Target, stress-response A/B barrel domain-containing protein: MIKHIVMWKLKENDKDNDKFENAKTIKNKLESLNGVIPEIKYIEVGVNSEKFENNYDVVLVSEFDSFEDLDIYQKHPEHVKVGKFVKSVAEIRTAVDYEF

Starting nanobody, numbered sequentially: QVQLVESGGGVVQPGRSLRLSCAASGFTIGDNQMGWYRQAPGKQRELVASILPNSDVTYYADSVKGRFTISRDNSKNTMYLQMNSLKPEDTAVYYCAKIGRSPGGLGKNVWGQGTQVTVSS

Predicted complex (target, then binder):
Amino acid sequence: MIKHIVMWKLKENDKDNDKFENAKTIKNKLESLNGVIPEIKYIEVGVNSEKFENNYDVVLVSEFDSFEDLDIYQKHPEHVKVGKFVKSVAEIRTAVDYEF
Amino acid sequence: QVQLVESGGGVVQPGRSLRLSCAASGFTIGDNQMGWYRQAPGKQRELVASILPNSDVTYYADSVKGRFTISRDNSKNTMYLQMNSLKPEDTAVYYCAKIGRSPGGLGKNVWGQGTQVTVSS
Repeated sequence: MIKHIVMWKLKENDKDNDKFENAKTIKNKLESLNGVIPEIKYIEVGVNSEKFENNYDVVLVSEFDSFEDLDIYQKHPEHVKVGKFVKSVAEIRTAVDYEF
Repeated sequence: QVQLVESGGGVVQPGRSLRLSCAASGFTIGDNQMGWYRQAPGKQRELVASILPNSDVTYYADSVKGRFTISRDNSKNTMYLQMNSLKPEDTAVYYCAKIGRSPGGLGKNVWGQGTQVTVSS
């Protein structure tokens, strides 16, 4: 199986939302893909506790049967919609993909 | 024993409404991601609406947005699907589901028996 872990550091406040509200929105949008994209075998999104201001803001922990299935997920139209939102509010993205 | 029992299906004319119910037992509906799937003849089962655990955050398939509403009543341990402005294309067997979320791909959906919805003139 493949573990796909992504962390984001979000842009500080824009005029419409603060980064904590945007982190919650990322969580809701990504977790709602469960049941929509059958290649997702596990998905969880964590929002950093406000007590830890120097950490990254959001983490995705997800699992797939193969690297091919991870690619299908990443290219899925519903994931692409979520990705547009994330890109609009994220400053830094980092990822680790590994077999387990 | 985990069980899901759907009700509220039937035959209706285009433009009419139906409300589906899903009574859950053996688990707390509010602590789980729940959904409504449908399967038309010759088609694969597809998710039409879902609701996240411990929240009011919902998802809708594009084909039903603005017409269907998922909700739950935690006091009755029951989920609902309000289906408005029904179209012939909505004809399917509708299933409620407890959507699996366990690590290692071990989380399986739990399904009800299904309820038939038929939209025809």

All structures and binding effects described here were computed rather than measured.

## Round 1: N54Y and P103R

The binder's Asn54, in CDR2, had no steady target contact, while Pro103, in CDR3, rested against target Tyr42. When N54Y and P103R were introduced, binding was predicted to weaken. Tyr54 found no partner, and Arg103 formed a salt bridge with target Glu63. That pairing may not have repaid the lost proline packing, although the two swaps were not separated. Neither was kept.

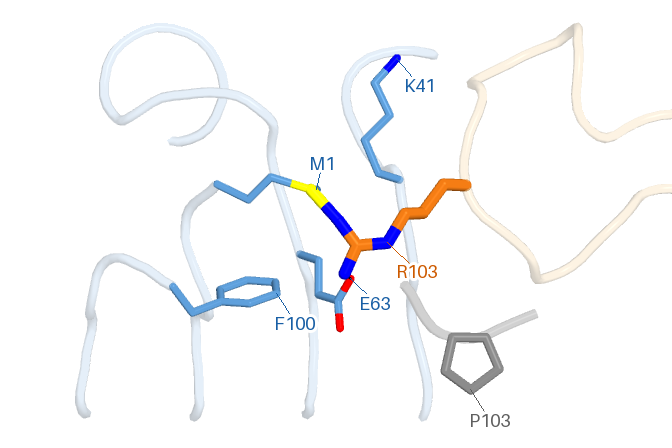
P103R near target Met1, Lys41, Glu63 and Phe100, with the old binder laid onto the new pose (old side chain gray, new orange, target residues blue). The close-ups each come from a single predicted structure, whose polar contacts are dashed; the discussion ignores those that don't recur across predictions.

## Round 2: Y59F and G100A

Tyr59, in CDR2, packed against target Val36, and the backbone of Gly100, in CDR3, hydrogen-bonded to target Asn34. The Y59F/G100A variant was predicted to bind better and became the best design so far. Phe59 touched target Glu78 as well as Val36, and Ala100 kept the backbone bond. Removing the hydroxyl may have let the ring settle, or alanine may have stiffened the loop; neither swap could be credited alone.

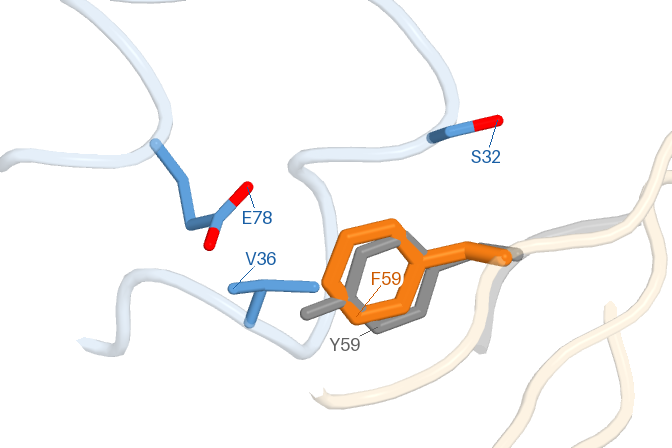
Y59F with target Ser32, Val36 and Glu78.

## Round 3: L52I and G104K

Leu52, in CDR2, lay against target Asn28 and Glu31, and Gly104, in CDR3, made a backbone hydrogen bond to target Glu63. The computed outcome of L52I with G104K was a large loss, and the binder could no longer be placed reliably. Isoleucine branches closer to the backbone than leucine, and lysine lacks glycine's conformational freedom, so either could have spoiled the fit.

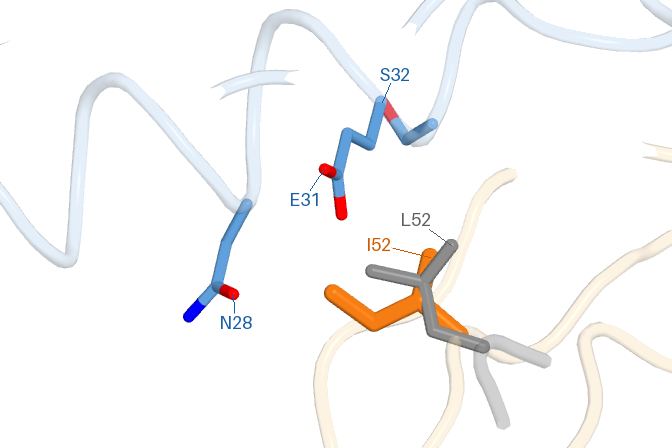
L52I with target Asn28, Glu31 and Ser32.

## Round 4: V57G and S102G

Val57, in CDR2, packed against target Asn28, whereas Ser102, in CDR3, only grazed target Lys41 and Tyr42. For V57G with S102G, predicted binding was lower. Gly57 made just faint contact with target Asn28 and Ser32, and Gly102 remained as peripheral as the serine. Lost packing at position 57 was a plausible cause, though both glycines could also have loosened their loops.

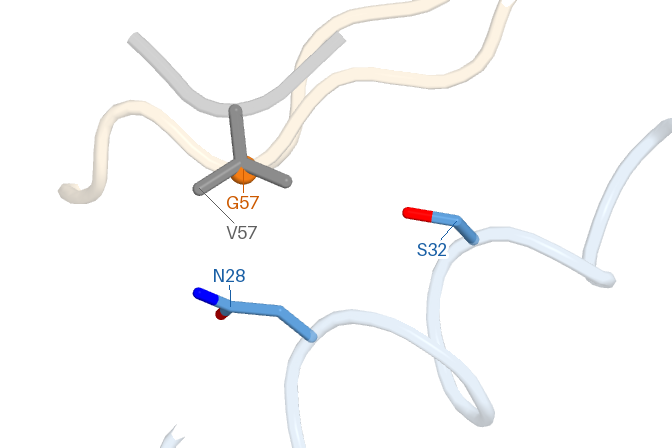
V57G with target Asn28 and Ser32.

## Round 5: F59N

F59N replaced the CDR2 ring lying against target Val36 and Glu78 with a small amide. Modelled affinity turned out far lower. Asn59 touched target Ser32 and neither former partner, suggesting that a short polar side chain could not cover the nonpolar surface around Val36.

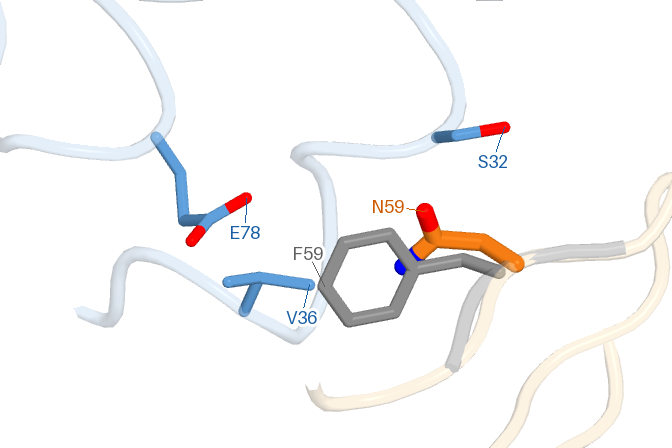
F59N with target Ser32, Val36 and Glu78.

## Round 6: R101Q and S102G

In CDR3, Arg101 formed a salt bridge with target Glu31, and Ser102 brushed target Lys41 and Tyr42. For R101Q with S102G, the prediction was much worse binding. No dependable pose emerged. Glutamine can hydrogen-bond but carries no charge, so loss of the salt bridge was a likely cause, possibly compounded by the flexible glycine.

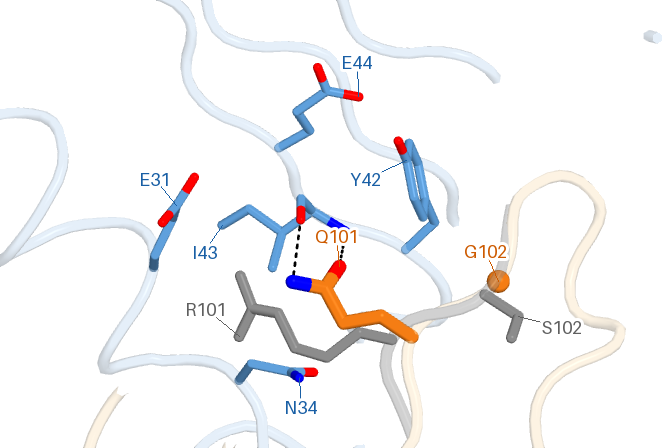
R101Q and S102G with target Glu31, Asn34, Tyr42, Ile43 and Glu44.

## Round 7: Q33R

Gln33, in CDR1, hydrogen-bonded to both the backbone and the side chain of target Asn34. With Q33R introduced, binding was expected to weaken sharply. The binder's position became uncertain. A glutamine amide both donates and accepts hydrogen bonds, whereas the longer arginine side chain only donates and probably could not reproduce that arrangement.

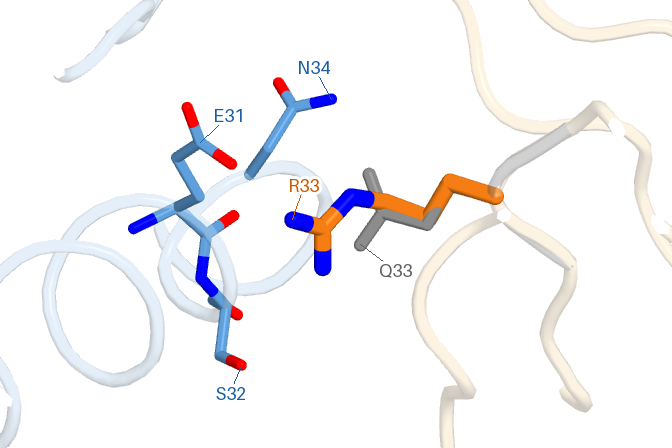
Q33R with target Glu31, Ser32 and Asn34, the variant laid onto the earlier design's pose.

## Round 8: V57N and S102F

Val57 supplied CDR2 packing against target Asn28, and Ser102 of CDR3 sat at the fringe of target Lys41 and Tyr42. The V57N/S102F variant was predicted to bind far worse, with no trustworthy arrangement of the complex. Asparagine may have packed less well than valine, or the bulky phenylalanine may have disturbed CDR3.

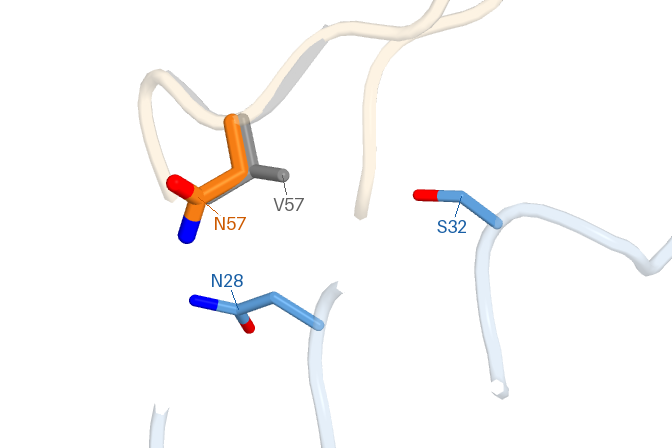
V57N with target Asn28 and Ser32.

## Round 9: G105D

Gly105, in CDR3, lightly touched target Met1, Lys41 and Glu63. The modelled result of G105D was a large loss of binding. Asp105 held no steady contact, and neighbouring Gly104 lost its backbone bond to target Glu63. Repulsion between the carboxylates, or a backbone shape that required glycine, may have displaced the loop.

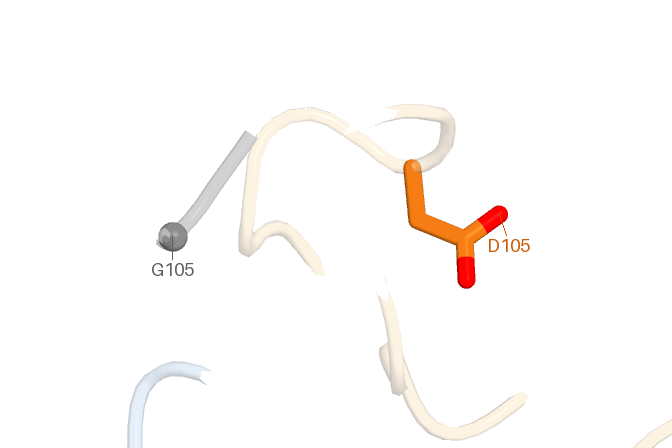
G105D, with the old binder laid onto the new pose and no target residue near enough to draw.

## Round 10: Q33N

Q33N shortened the CDR1 side chain that hydrogen-bonded to target Asn34 by one methylene, preserving its amide. For this swap, predicted binding was much lower, and no reliable pose was found. Together with Q33R, this suggested that the site needed both the amide and glutamine's particular reach.

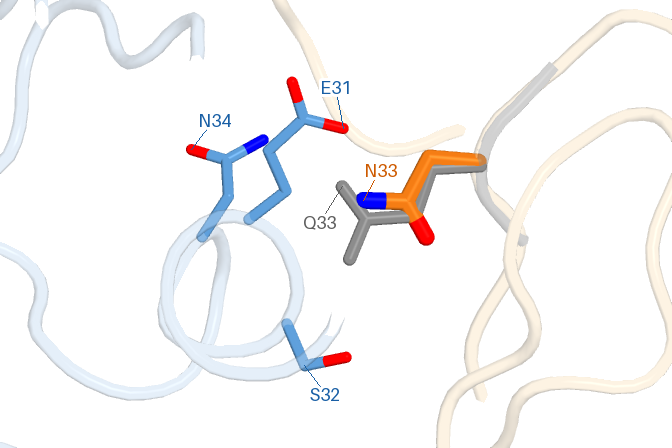
Q33N with target Glu31, Ser32 and Asn34, the variant laid onto the earlier design's pose.

## Round 11: P103W

Pro103, in CDR3, sat against target Tyr42. Computed affinity after P103W turned out far lower, leaving the binding geometry unresolved. Tryptophan may have been too bulky and rigid for this spot, while also removing proline's backbone restraint. The more flexible arginine had still allowed a pose in round 1.

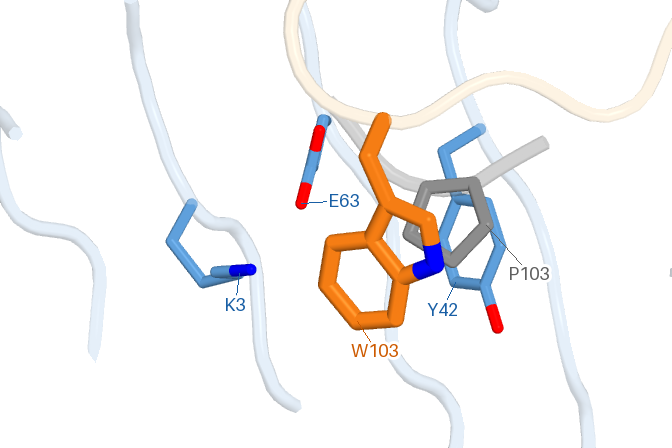
P103W with target Lys3, Tyr42 and Glu63.

## Round 12: F59Y and P103R

Phe59 contacted target Val36 and Glu78, and Pro103 contacted target Tyr42. For F59Y with P103R, the prediction was essentially no difference, and the best design so far was retained. Tyr59 touched only Val36, while Arg103 packed against and hydrogen-bonded to target Tyr42 and formed a salt bridge with target Glu44. These gains may have offset a loss at position 59. Arg103 had paired differently in round 1, so its value remained uncertain.

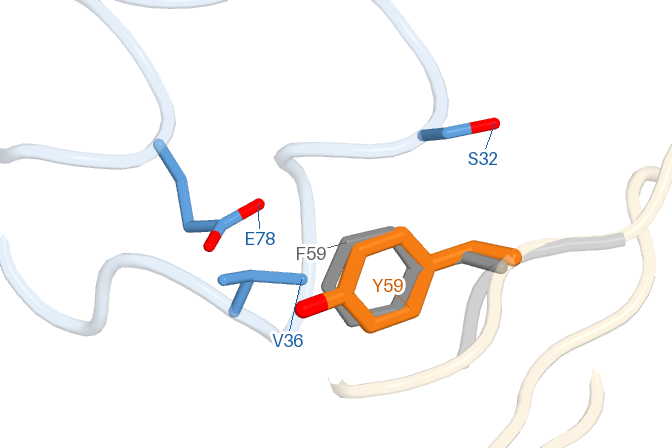
F59Y with target Ser32, Val36 and Glu78.

## Round 13: R101Y

R101Y put a neutral aromatic residue in place of the CDR3 arginine paired with target Glu31. Once it was introduced, binding was predicted to weaken greatly, and the binder had no well-defined placement. This single swap supported the inference from round 6 that a long, positively charged side chain was needed opposite Glu31.

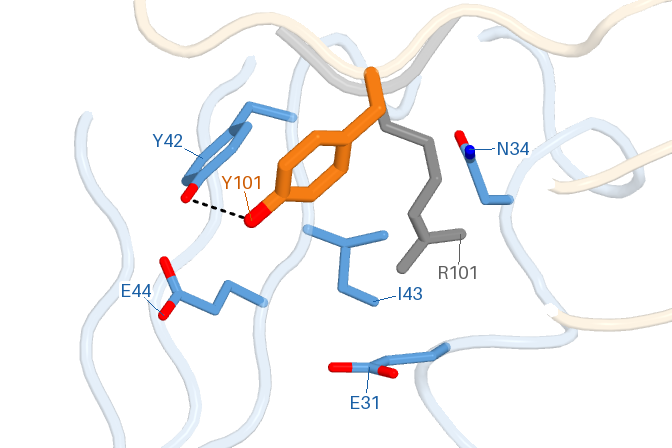
R101Y with target Glu31, Asn34, Tyr42, Ile43 and Glu44.

## Round 14: S102E

Ser102, in CDR3, made only glancing contact with target Lys41 and Tyr42. The S102E variant was predicted to bind better and became the best design so far. Glu102 touched the same residues just as lightly, so the contacts did not explain the gain. Longer-range attraction to target Lys41 was possible, but no salt bridge appeared.

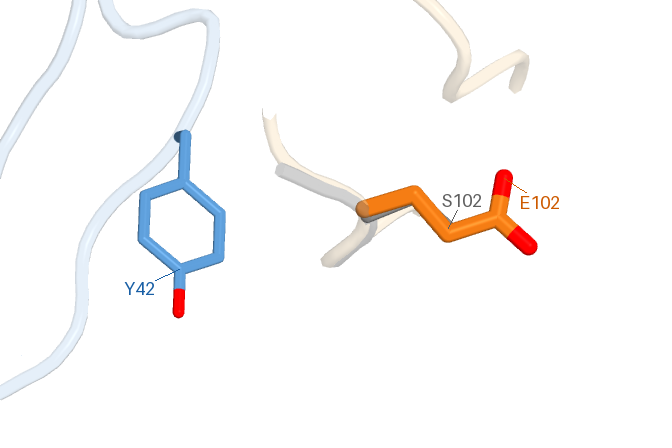
S102E with target Tyr42.

## Round 15: L52F and G105P

Leu52 of CDR2 packed against target Asn28 and Glu31, and Gly105 of CDR3 skimmed target Met1 and Glu63. The predicted outcome of L52F with G105P was a large loss, without a credible pose. Phenylalanine may have crowded the target helix, or proline may have bent the loop away from Glu63. Their effects could not be separated.

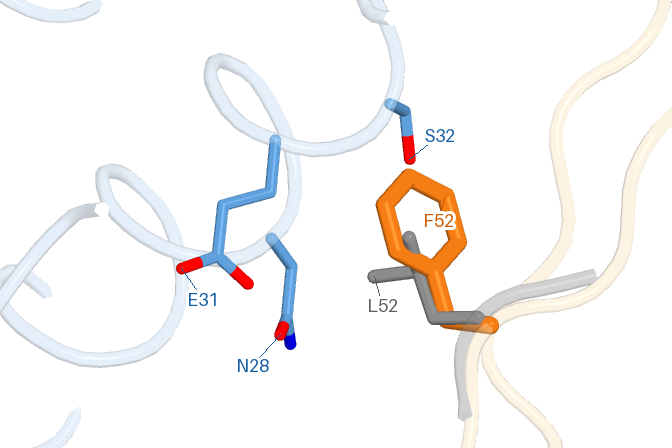
L52F with target Asn28, Glu31 and Ser32, the variant laid onto the earlier design's pose.

## Round 16: I99W and E102D

Within CDR3, Ile99 rested on target Asn34, and Glu102 lay just within reach of target Lys41 and Tyr42. For I99W with E102D, computed binding was far lower. The complex could not be modelled with confidence. Tryptophan plausibly crowded the hydrogen bonds around Asn34, although shortening the acidic side chain may also have contributed.

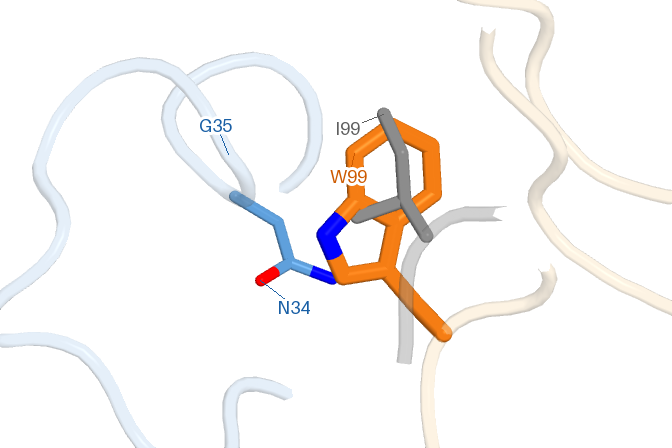
I99W with target Asn34 and Gly35.

## Round 17: S50T

Ser50, in CDR2, made marginal contact with target Ser32. Predicted affinity following S50T turned out much lower. Thr50 kept the same marginal contact, which left the loss unexplained. The added methyl group might have disturbed neighbouring binder side chains.

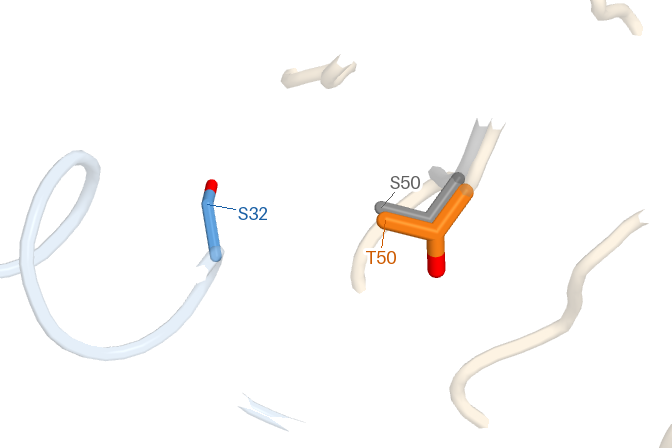
S50T with target Ser32.

## Round 18: F59L

In the best design so far, Phe59 of CDR2 lay against target Ser32, Val36 and Glu78. For F59L, the prediction was far worse binding. Leu59 still met Ser32 and Val36 but no longer reached Glu78. Taken with the asparagine and tyrosine variants, this suggested that hydrophobicity alone was insufficient and that an aromatic ring's length and flat face mattered.

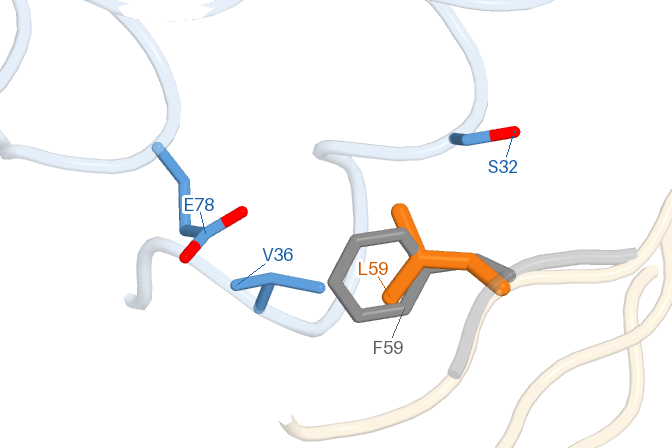
F59L with target Ser32, Val36 and Glu78.

## Round 19: V57Y

Val57, in CDR2, rested against Asn28 in a target helix. When V57Y was introduced, binding was predicted to improve, and the swap was kept. Tyr57 packed against the same residue and gained no new partner. Its broader ring may have covered Asn28 more fully, consistent with the losses in variants carrying the smaller glycine or asparagine, although both of those included a second swap.

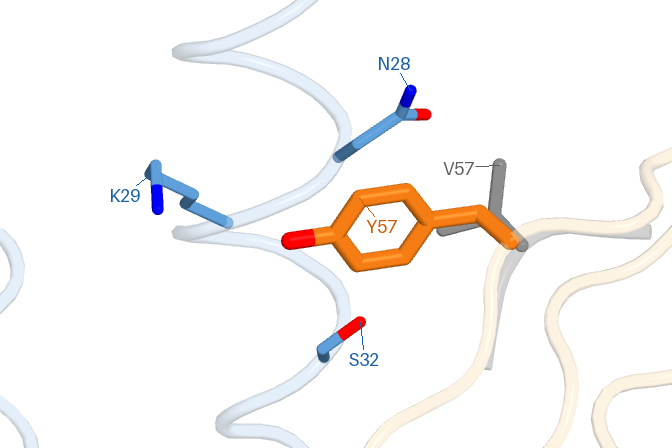
V57Y with target Asn28, Lys29 and Ser32.

## Final design and target preferences

The best design overall carried Y59F, G100A, S102E and V57Y: QVQLVESGGGVVQPGRSLRLSCAASGFTIGDNQMGWYRQAPGKQRELVASILPNSDYTFYADSVKGRFTISRDNSKNTMYLQMNSLKPEDTAVYYCAKIAREPGGLGKNVWGQGTQVTVSS

It was predicted to bind far better than the starting nanobody, and its interface was modelled with confidence.

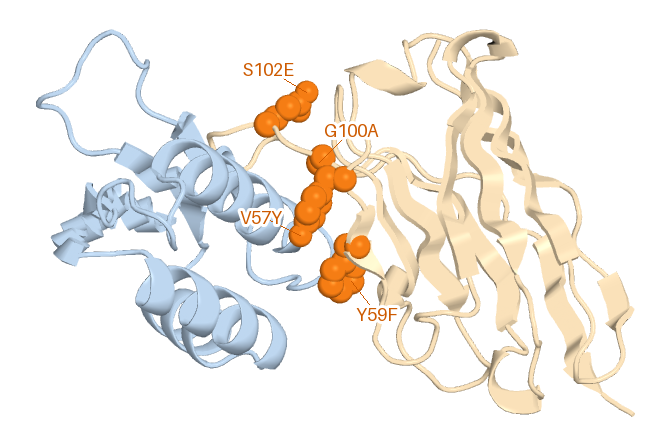
The whole final complex, with the target pale blue, the binder pale orange and the side chains changed by V57Y, Y59F, G100A and S102E as orange spheres.

The predictions favored a binder that closely fitted the target loop from Asn34 to Val36. Target Asn34 was held by the binder's Gln33 amide, Ala100 backbone and Ile99 side chain. From the framework, Tyr37 hydrogen-bonded to the backbone of target Gly35, and Leu47 packed against Gly35 and Val36. Framework Asp62 paired with target Lys81 despite lying near the like-charged target Glu78. These framework positions were never varied.

In CDR2, the predictions favored an aromatic ring at position 59 against target Val36 and Glu78, tyrosine at 57 against target Asn28, and retention of Leu52 and the small Ser50. In CDR3, they favored arginine at 101 opposite target Glu31, glutamate at 102, and glycines at 104 and 105, where the backbone approached target Glu63. Proline at 103 suited target Tyr42, with arginine tolerated in one combination.

They disfavored changing the reach of Gln33, replacing Arg101 with a neutral residue, removing the ring at 59, and placing tryptophan at 103 or aspartate at 105. Added bulk at 52, 99 or 104 was also suspect, though tested only in paired swaps. Even the conservative Q33N and S50T brought large predicted losses, so chemical similarity alone was a poor guide to what this surface would accept.